# Shaping a minibinder for NifX

The target is the nitrogen fixation protein NifX from a Nitrospinota bacterium, and the sequence used may cover just one domain of it.

Target sequence: MRVAFATKDGVSVNDHFGWARDFLLYDVSADGTSKAGKITFDGGELDERGNDDKLSGKIDALAGCHIVYSEAIGGSAAARLTNRKILPMVARDERSITGILDMVKTALSGPTPPWLRKITQTSDPSRFDRFDEEDGD

The binder is a 73-residue minibinder that meets the target with two helices.

Starting binder sequence: SAREAIYRLMREFLESHGEMFREYLREVAERRRRRGGDIDEEEEEEIRENLRAYAQMFIRMARFFSYLMSRAQ

In silico complex, binder last:
């Protein structure tokens, strides 16, 4: 899972999405976090004339991220991220990048819910017409 | 625990979404007030699309946290 952070200092989520020059990218899994890169923009404002080419370019460059954290974000920018399947988040209680990464890693490393484990063990040969080994996989 | 971390993320997202949504509604109301209700069809369509995106944020949040719960092992 890839998470992007709008940051001025590389430590805290302390920049507005639309104005942010720098985004730090991290890959997060149950096994740990690793820095995936940094994306730098010219820091232009949102062009209220509609389709801001700078905003579109920023959102396109963040493609492949699952979550984008910022200190603040405009309603139109949040809608556009959502349409690109990127979850916009505003940092509230936890504002440190390492703190957020630890929270996400912890969320990914917990036990599988019992109802989910039951589903993954279900075999349904009638659905496949001719065989019966889905749970054995 | 991973369940507690997922709930923290969910709560933070819901609070973030609530603020983004209320601010957008406030902007739309102010826009209508300044224009005396004279908003053209293209602008109305833009507003509808943005409101739809806020509804989609709830749907995507539910799917994302369901995914996190399925990955919690």
């Amino acid at each position: 899972m890839r998470v992007a952070f709008a940051t001025k200092d590389g430590v805290s989520v302390n920049d507005h999405f639309g104005w942010a020059r720098d985004f730090l990218l991290y890959d997060v899994s149950a096994d740990g976090t690793s820095k995936a890169g940094k994306i730098t923009f010219d820091g232009g404002e949102l062009d209220e004339r509609g389709n801001d080419d700078k905003l579109s370019g920023k959102i396109d460059a963040l493609a492949g991220c699952h979550i984008v954290y910022s200190e603040a974000i405009g309603g139109s920018a949040a809608a556009r991220l959502t349409n690109r399947k990127i979850l916009p988040m505003v940092a509230r209680d936890e504002r440190s990048i390492t703190g957020i990464l630890d929270m996400v890693k912890t969320a990914l490393s917990g036990p599988t819910p019992p109802w989910l484990r039951k589903i993954t063990q279900t075999s349904d040969p009638s659905r496949f017409d001719r065989f019966d080994e889905e749970d054995g996989d | 625990s991973a369940r507690e971390a997922i709930y923290r993320l969910m709560r933070e997202f819901l609070e973030s979404h609530g603020e983004m949504f209320r601010e957008y509604l406030r902007e739309v109301a102010e826009r209508r007030r300044r224009r005396g209700g004279d908003i053209d069809e293209e602008e109305e369509e833009e507003i509808r699309e943005n409101l739809r995106a806020y509804a989609q944020m709830f749907i995507r949040m539910a799917r994302f946290f369901s995914y996190l719960m399925s990955r919690a092992q």

The site spans the target's helices around G75–N83 and M103–S109, strand residues including M1, I67, Y69 and L87–V90, and the loop carrying R92 and D93. Every structure and outcome here is computed, and none of these binders has been made or tested in a laboratory. Each design is built from the best design so far and compared with it.

## Design 1

What do S70Y and A72R, near the end of binder helix 2, do to the complex?

Result: The pair is predicted to destabilize it, and neither replacement is kept. Binder S70 only grazes target T112 and L116, and the larger tyrosine finds no lasting contact. Binder A72 brushes target G110, P111 and T112, while arginine rests against P111. These peripheral contacts do not explain the loss.

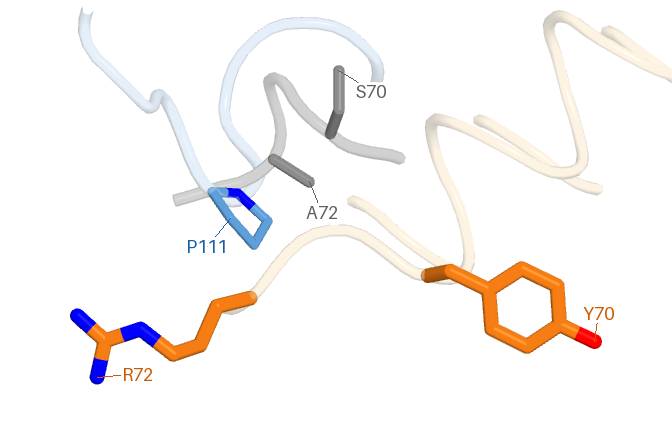
A72R and S70Y near target P111, with the old binder laid onto the new pose, old side chains gray, new ones orange and target residues blue. Each close-up shows one of several predicted models, with close polar atoms joined by dashes; the text follows the consensus of the predictions, so the two can differ.

## Design 2

How does the binder fare with R8N and S16F in helix 1, plus Q73M at its tail?

Result: It scores far below the starting design, which stays. Binder R8 originally lies against target M103, Q73 skims P111, and S16 both touches V90 and hydrogen-bonds to its backbone. The variant cannot be placed reliably on the target. Phenylalanine cannot make serine's bond and may crowd the strand, but the three effects cannot be separated.

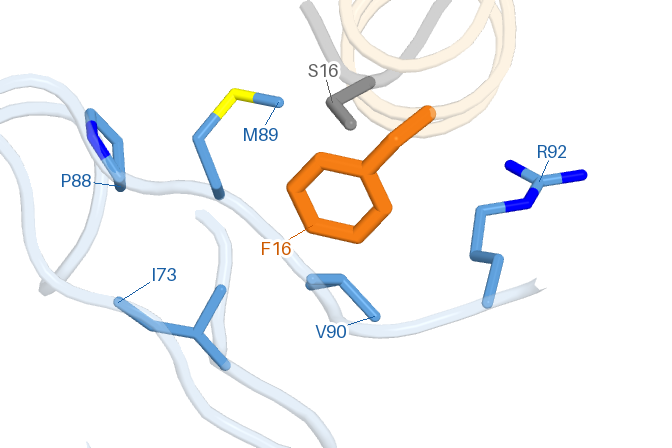
S16F with target I73, P88, M89, V90 and R92.

## Design 3

What happens with M57H, in the middle of binder helix 2?

Result: The replacement is computed to be unfavorable and is dropped. Methionine fits against target A78, T82 and P88, whereas the histidine variant has no dependable binding geometry. This largely nonpolar patch probably suits a flexible, hydrophobic chain better than a rigid, polar ring.

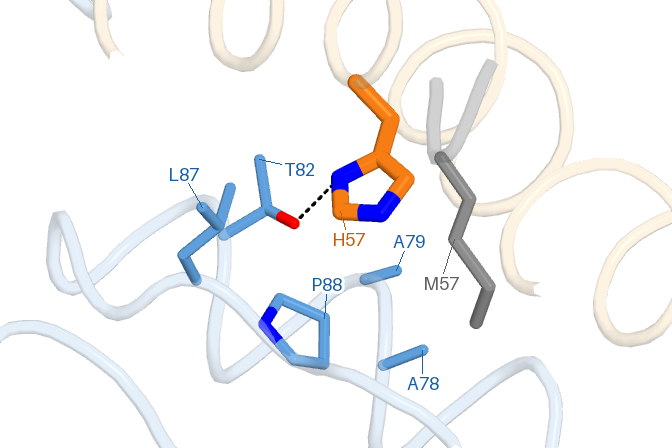
M57H with target A78, A79, T82, L87 and P88.

## Design 4

What is the effect of Y54R, also in helix 2?

Result: Y54R is predicted to destabilize the complex greatly, so tyrosine stays. It lies against target G75 and hydrogen-bonds to that residue's backbone; with arginine, the binder's position becomes uncertain. Glycine leaves the backbone exposed, and a flat ring plausibly covers such a surface better than a charged, mobile chain.

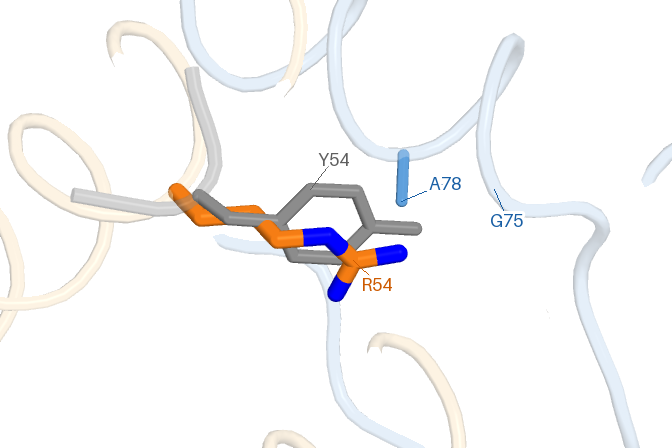
Y54R near target G75 and A78, with the variant laid onto the earlier design's pose.

## Design 5

How do A5L in helix 1 and R60H in helix 2 perform together?

Result: The design is far inferior by the score and is set aside. Binder A5 sits against target T106 and A107, and R60 against T82 and K85. The variant yields no trustworthy arrangement. Leucine may be too bulky for alanine's place, or histidine too short for arginine's.

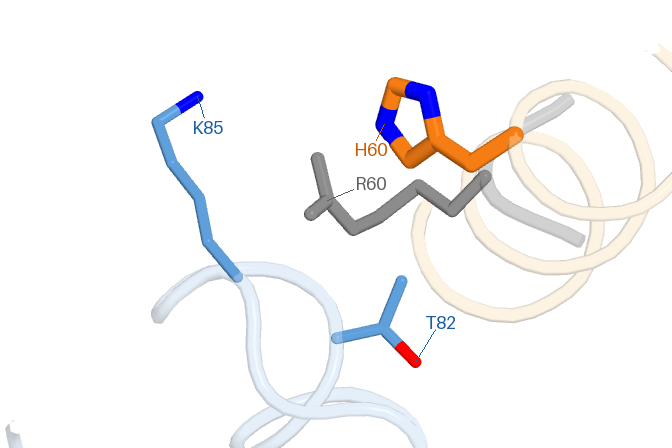
R60H near target T82 and K85, with the variant laid onto the earlier design's pose.

## Design 6

What follows from N50D in binder helix 2?

Result: The design scores far below the starting binder and is discarded. Asparagine makes only glancing contact with target S76 and A79, yet the aspartate variant cannot be docked with confidence. Such light contacts hardly explain the loss, though aspartate does add a negative charge and remove a hydrogen-bond donor.

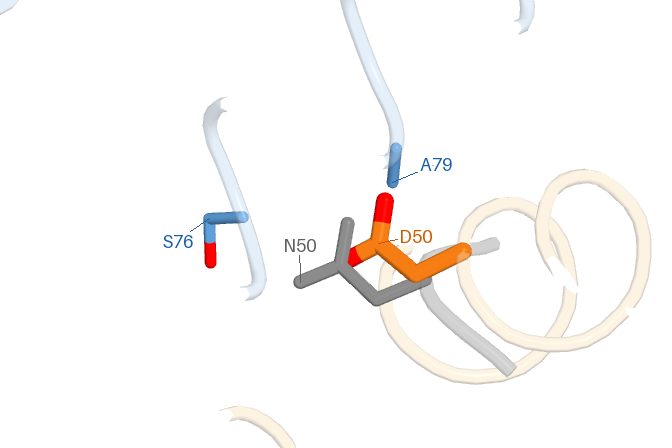
N50D with target S76 and A79.

## Design 7

What does R60S do on its own in helix 2?

Result: It is computed to be unfavorable, and arginine is retained. The long side chain reaches target T82 and K85, while the serine variant's placement is unclear. Length may matter here, a reading that also fits the histidine in design 5.

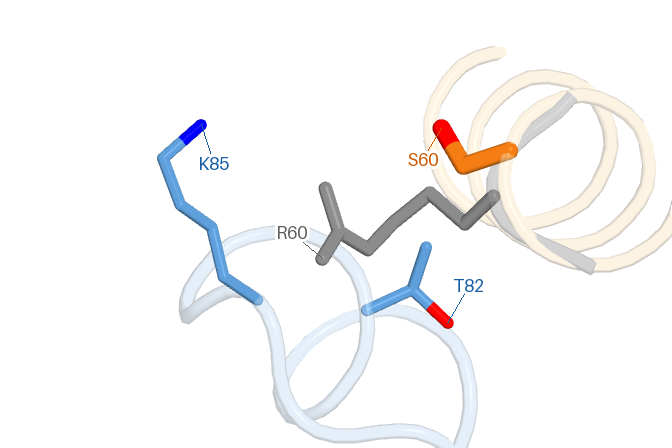
R60S near target T82 and K85, with the variant laid onto the earlier design's pose.

## Design 8

Where do R8Q and M20N, both in helix 1, take the binder?

Result: Together they are predicted to stabilize the complex greatly, and this becomes the best design so far. Binder Q8 keeps arginine's contact with target M103. Where M20 lay against target I73, N20 meets A78 and hydrogen-bonds to the backbone of P88.

The binder also shifts. Its E23 now touches target G75, Y24 reaches A79, and E27 bonds to the S76 backbone, while L9 draws away from M103 and V104, and S16 stops packing against V90. Asparagine's amide may help anchor this arrangement, but neither replacement is tried alone.

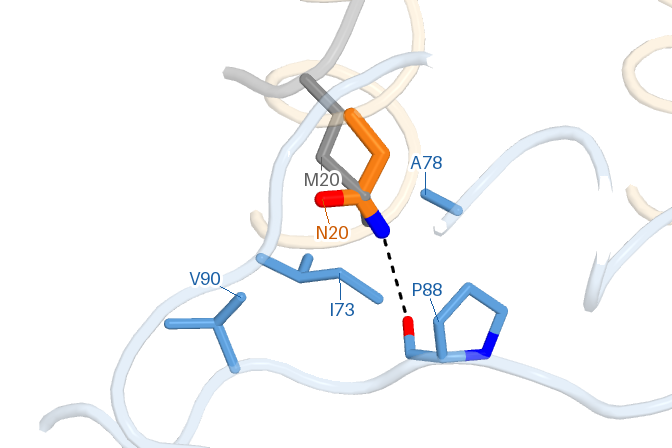
M20N with target I73, A78, P88 and V90.

## Design 9

What comes of I6K in helix 1 combined with M57H in helix 2?

Result: The pair scores far below design 8 and is not carried forward. Binder I6 rests on target A107; lysine keeps that contact, reaches P113 and L116, and bonds to the backbones of A107 and S109. Binder M57, now against target T82, K85 and L87, gives way to a histidine that retains only T82.

The binder moves, gaining contacts such as Y7 with target W115, but N20 loses both A78 and its bond to P88. The new contacts apparently do not make up for those surrendered.

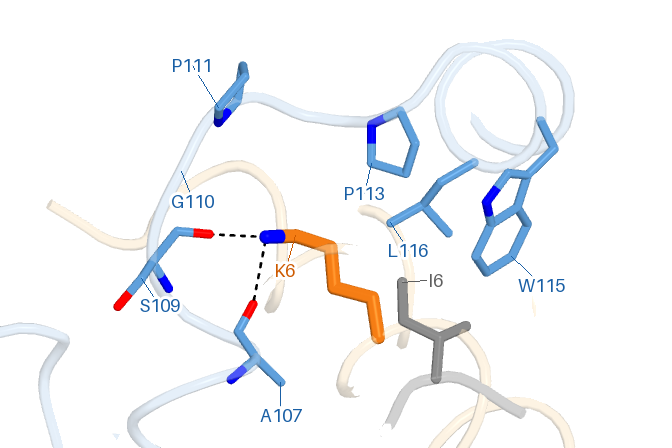
I6K with target A107, S109, G110, P111, P113, W115 and L116.

## Design 10

How does E19N in helix 1 affect the design?

Result: It is computed to be strongly unfavorable, so design 8 stands. Glutamate only just reaches target R92, and the asparagine variant has no reliable pose. Opposite charges attract without close packing, so losing the negative charge may cost more than the slight contact suggests.

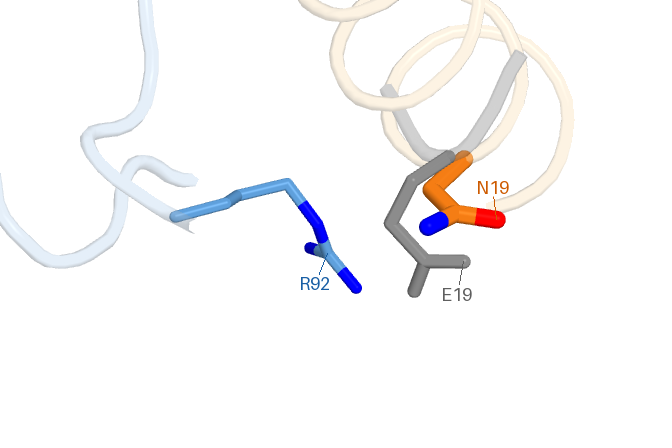
E19N with target R92.

## Design 11

What about A5M and E23H in helix 1, with Y54V in helix 2?

Result: This combination is far inferior by the score and is dropped. Beforehand, binder A5 contacts target T106 and A107, and E23 contacts G75. Binder Y54 lies on target A79 and bonds to the backbones of G75 and A79. The variant's contacts cannot be established. Enlarging position 5 and removing the ring at 54 both echo earlier losses, though neither is isolated here.

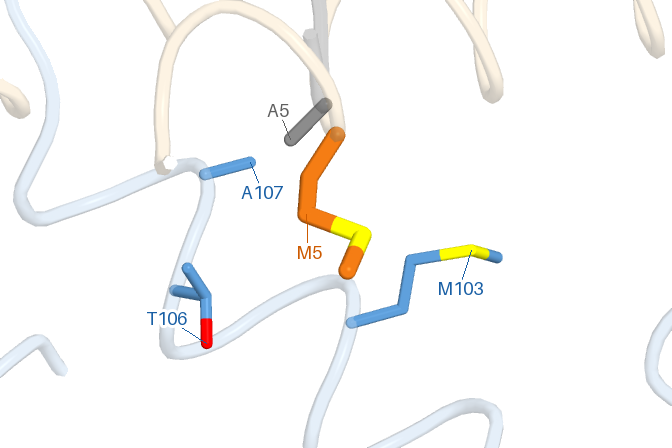
A5M with target M103, T106 and A107.

## Design 12

How does helix 2 respond to Y54N and M57F?

Result: They are predicted to destabilize the complex substantially, and both are discarded. Binder Y54 had covered target A79 and made two backbone bonds, while M57 met T82, K85 and L87. No convincing arrangement emerges for the variant. Asparagine lacks tyrosine's broad face, and phenylalanine lacks methionine's flexibility; either could matter.

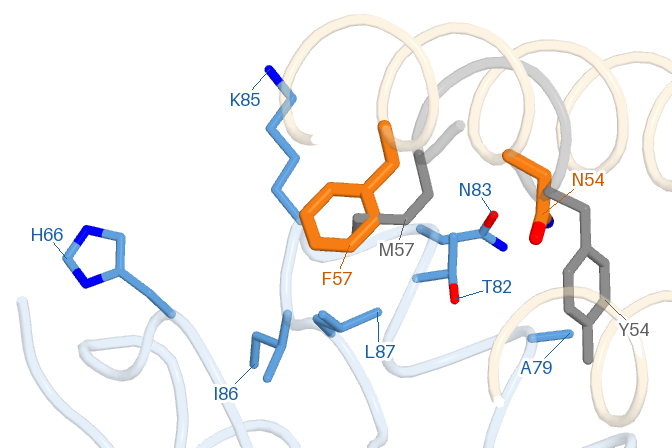
M57F and Y54N with target H66, A79, T82, N83, K85, I86 and L87.

## Design 13

What does the charge reversal E15R in helix 1 bring?

Result: It scores above design 8 and becomes the best design so far. Glutamate lies against target R92; arginine keeps that contact and adds a salt bridge to D93. Binder R11 gives up its own bridge to D93, and Y24 gains contact with target S76. The benefit probably comes from presenting a positive charge, in place of a negative one, near the aspartate.

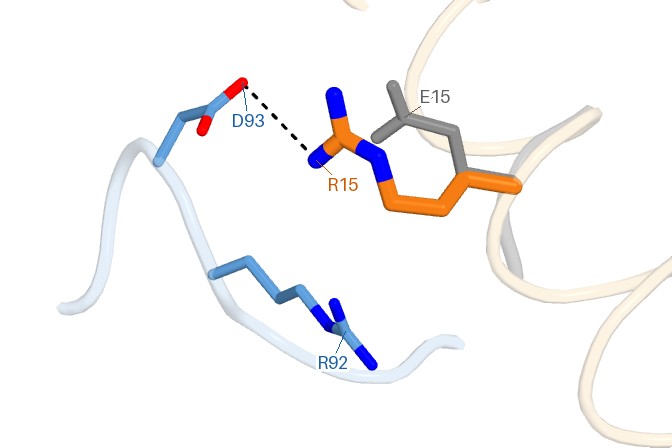
E15R with target R92 and D93.

## Design 14

How do Y24W in helix 1 and M61V in helix 2 compare?

Result: The pair is computed to be highly unfavorable, leaving design 13 in place. Binder Y24 spreads over target G75, S76 and A79, and M61 reaches L87 and F128. The variant's position is unresolved. Tryptophan may be too wide, or valine too short and poorly suited to a helix.

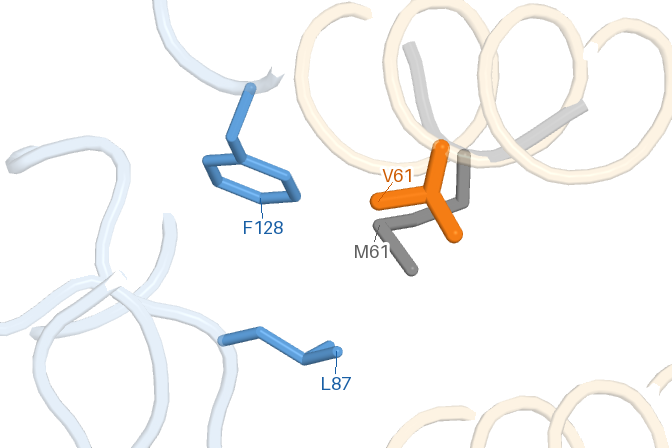
M61V near target L87 and F128, with the variant laid onto the earlier design's pose.

## Design 15

What is the outcome of L9W and R15Y in helix 1, with M61W in helix 2?

Result: The design scores about level with design 13, which is retained. Binder L9 only brushes target Y69, M89, M103 and A107. Tryptophan fills the space against M1, I67, M103, V104 and A107, and hydrogen-bonds to Y69. Binder W61 adds target M1 and I67 to methionine's contacts with L87 and F128.

However, binder Y15 keeps only the contact with target R92, giving up the bridge to D93, and E19 loses a salt bridge it had with R92. Better packing and poorer charge pairing may cancel out.

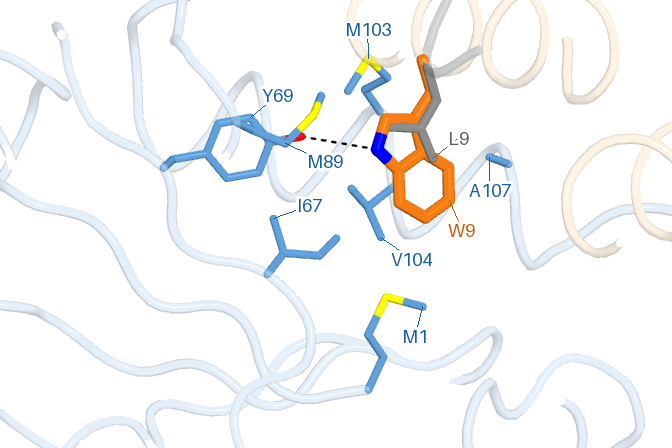
L9W with target M1, I67, Y69, M89, M103, V104 and A107.

## Design 16

What does L9W in helix 1 do alongside E49S and Y54F in helix 2?

Result: This design is superior to design 13 by the score, and all three replacements are kept. Binder W9 again turns leucine's light touch into broad hydrophobic packing and a bond to target Y69. Binder E49 scarcely meets target N83, whereas serine hydrogen-bonds to it. Binder F54 still lies on target A79 but lacks tyrosine's bonds to the backbones of G75 and A79.

The individual contributions are unknown. Still, the hydroxyl at 54 appears dispensable here, and the ring may be what the arginine, valine and asparagine variants were missing.

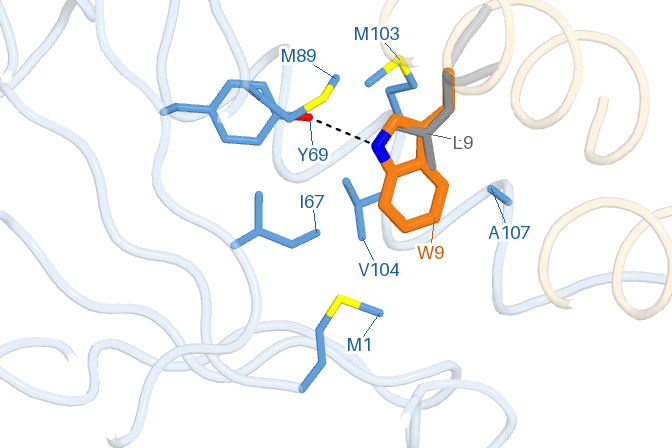
L9W with target M1, I67, Y69, M89, M103, V104 and A107.

## What does NifX want from a binder?

Design 16 is the best overall, carrying R8Q, L9W, E15R, M20N, E49S and Y54F. It scores far above the start, and its interface is predicted with confidence.

Final binder sequence: SAREAIYQWMREFLRSHGENFREYLREVAERRRRRGGDIDEEEEEEIRSNLRAFAQMFIRMARFFSYLMSRAQ

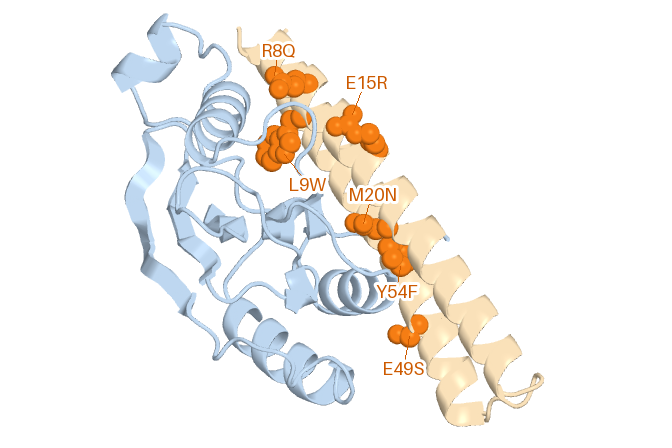
The final complex, with the target pale blue, the binder pale orange and side chains that differ from the start as orange spheres.

The predictions favor a hydrophobic center. Binder W9 fills the space among target M1, I67, M103 and V104, while F13, M57 and M61 gather around target L87. An aromatic ring at binder position 54 covers target A79, with Y24 alongside.

Around this center, they favor polar side chains matched to their partners. Binder S16, N20 and E27 bond to exposed target backbone, and S49 and N50 bond to target N83. A positive residue at binder position 15 pairs with target D93, and a negative one at 19 with R92.

The predictions disfavor arginine at binder position 54, histidine at 57, aspartate at 50, and serine in place of the long R60. Added bulk at positions 5, 16 and 24 also looks risky, although it appears only in combination with other replacements.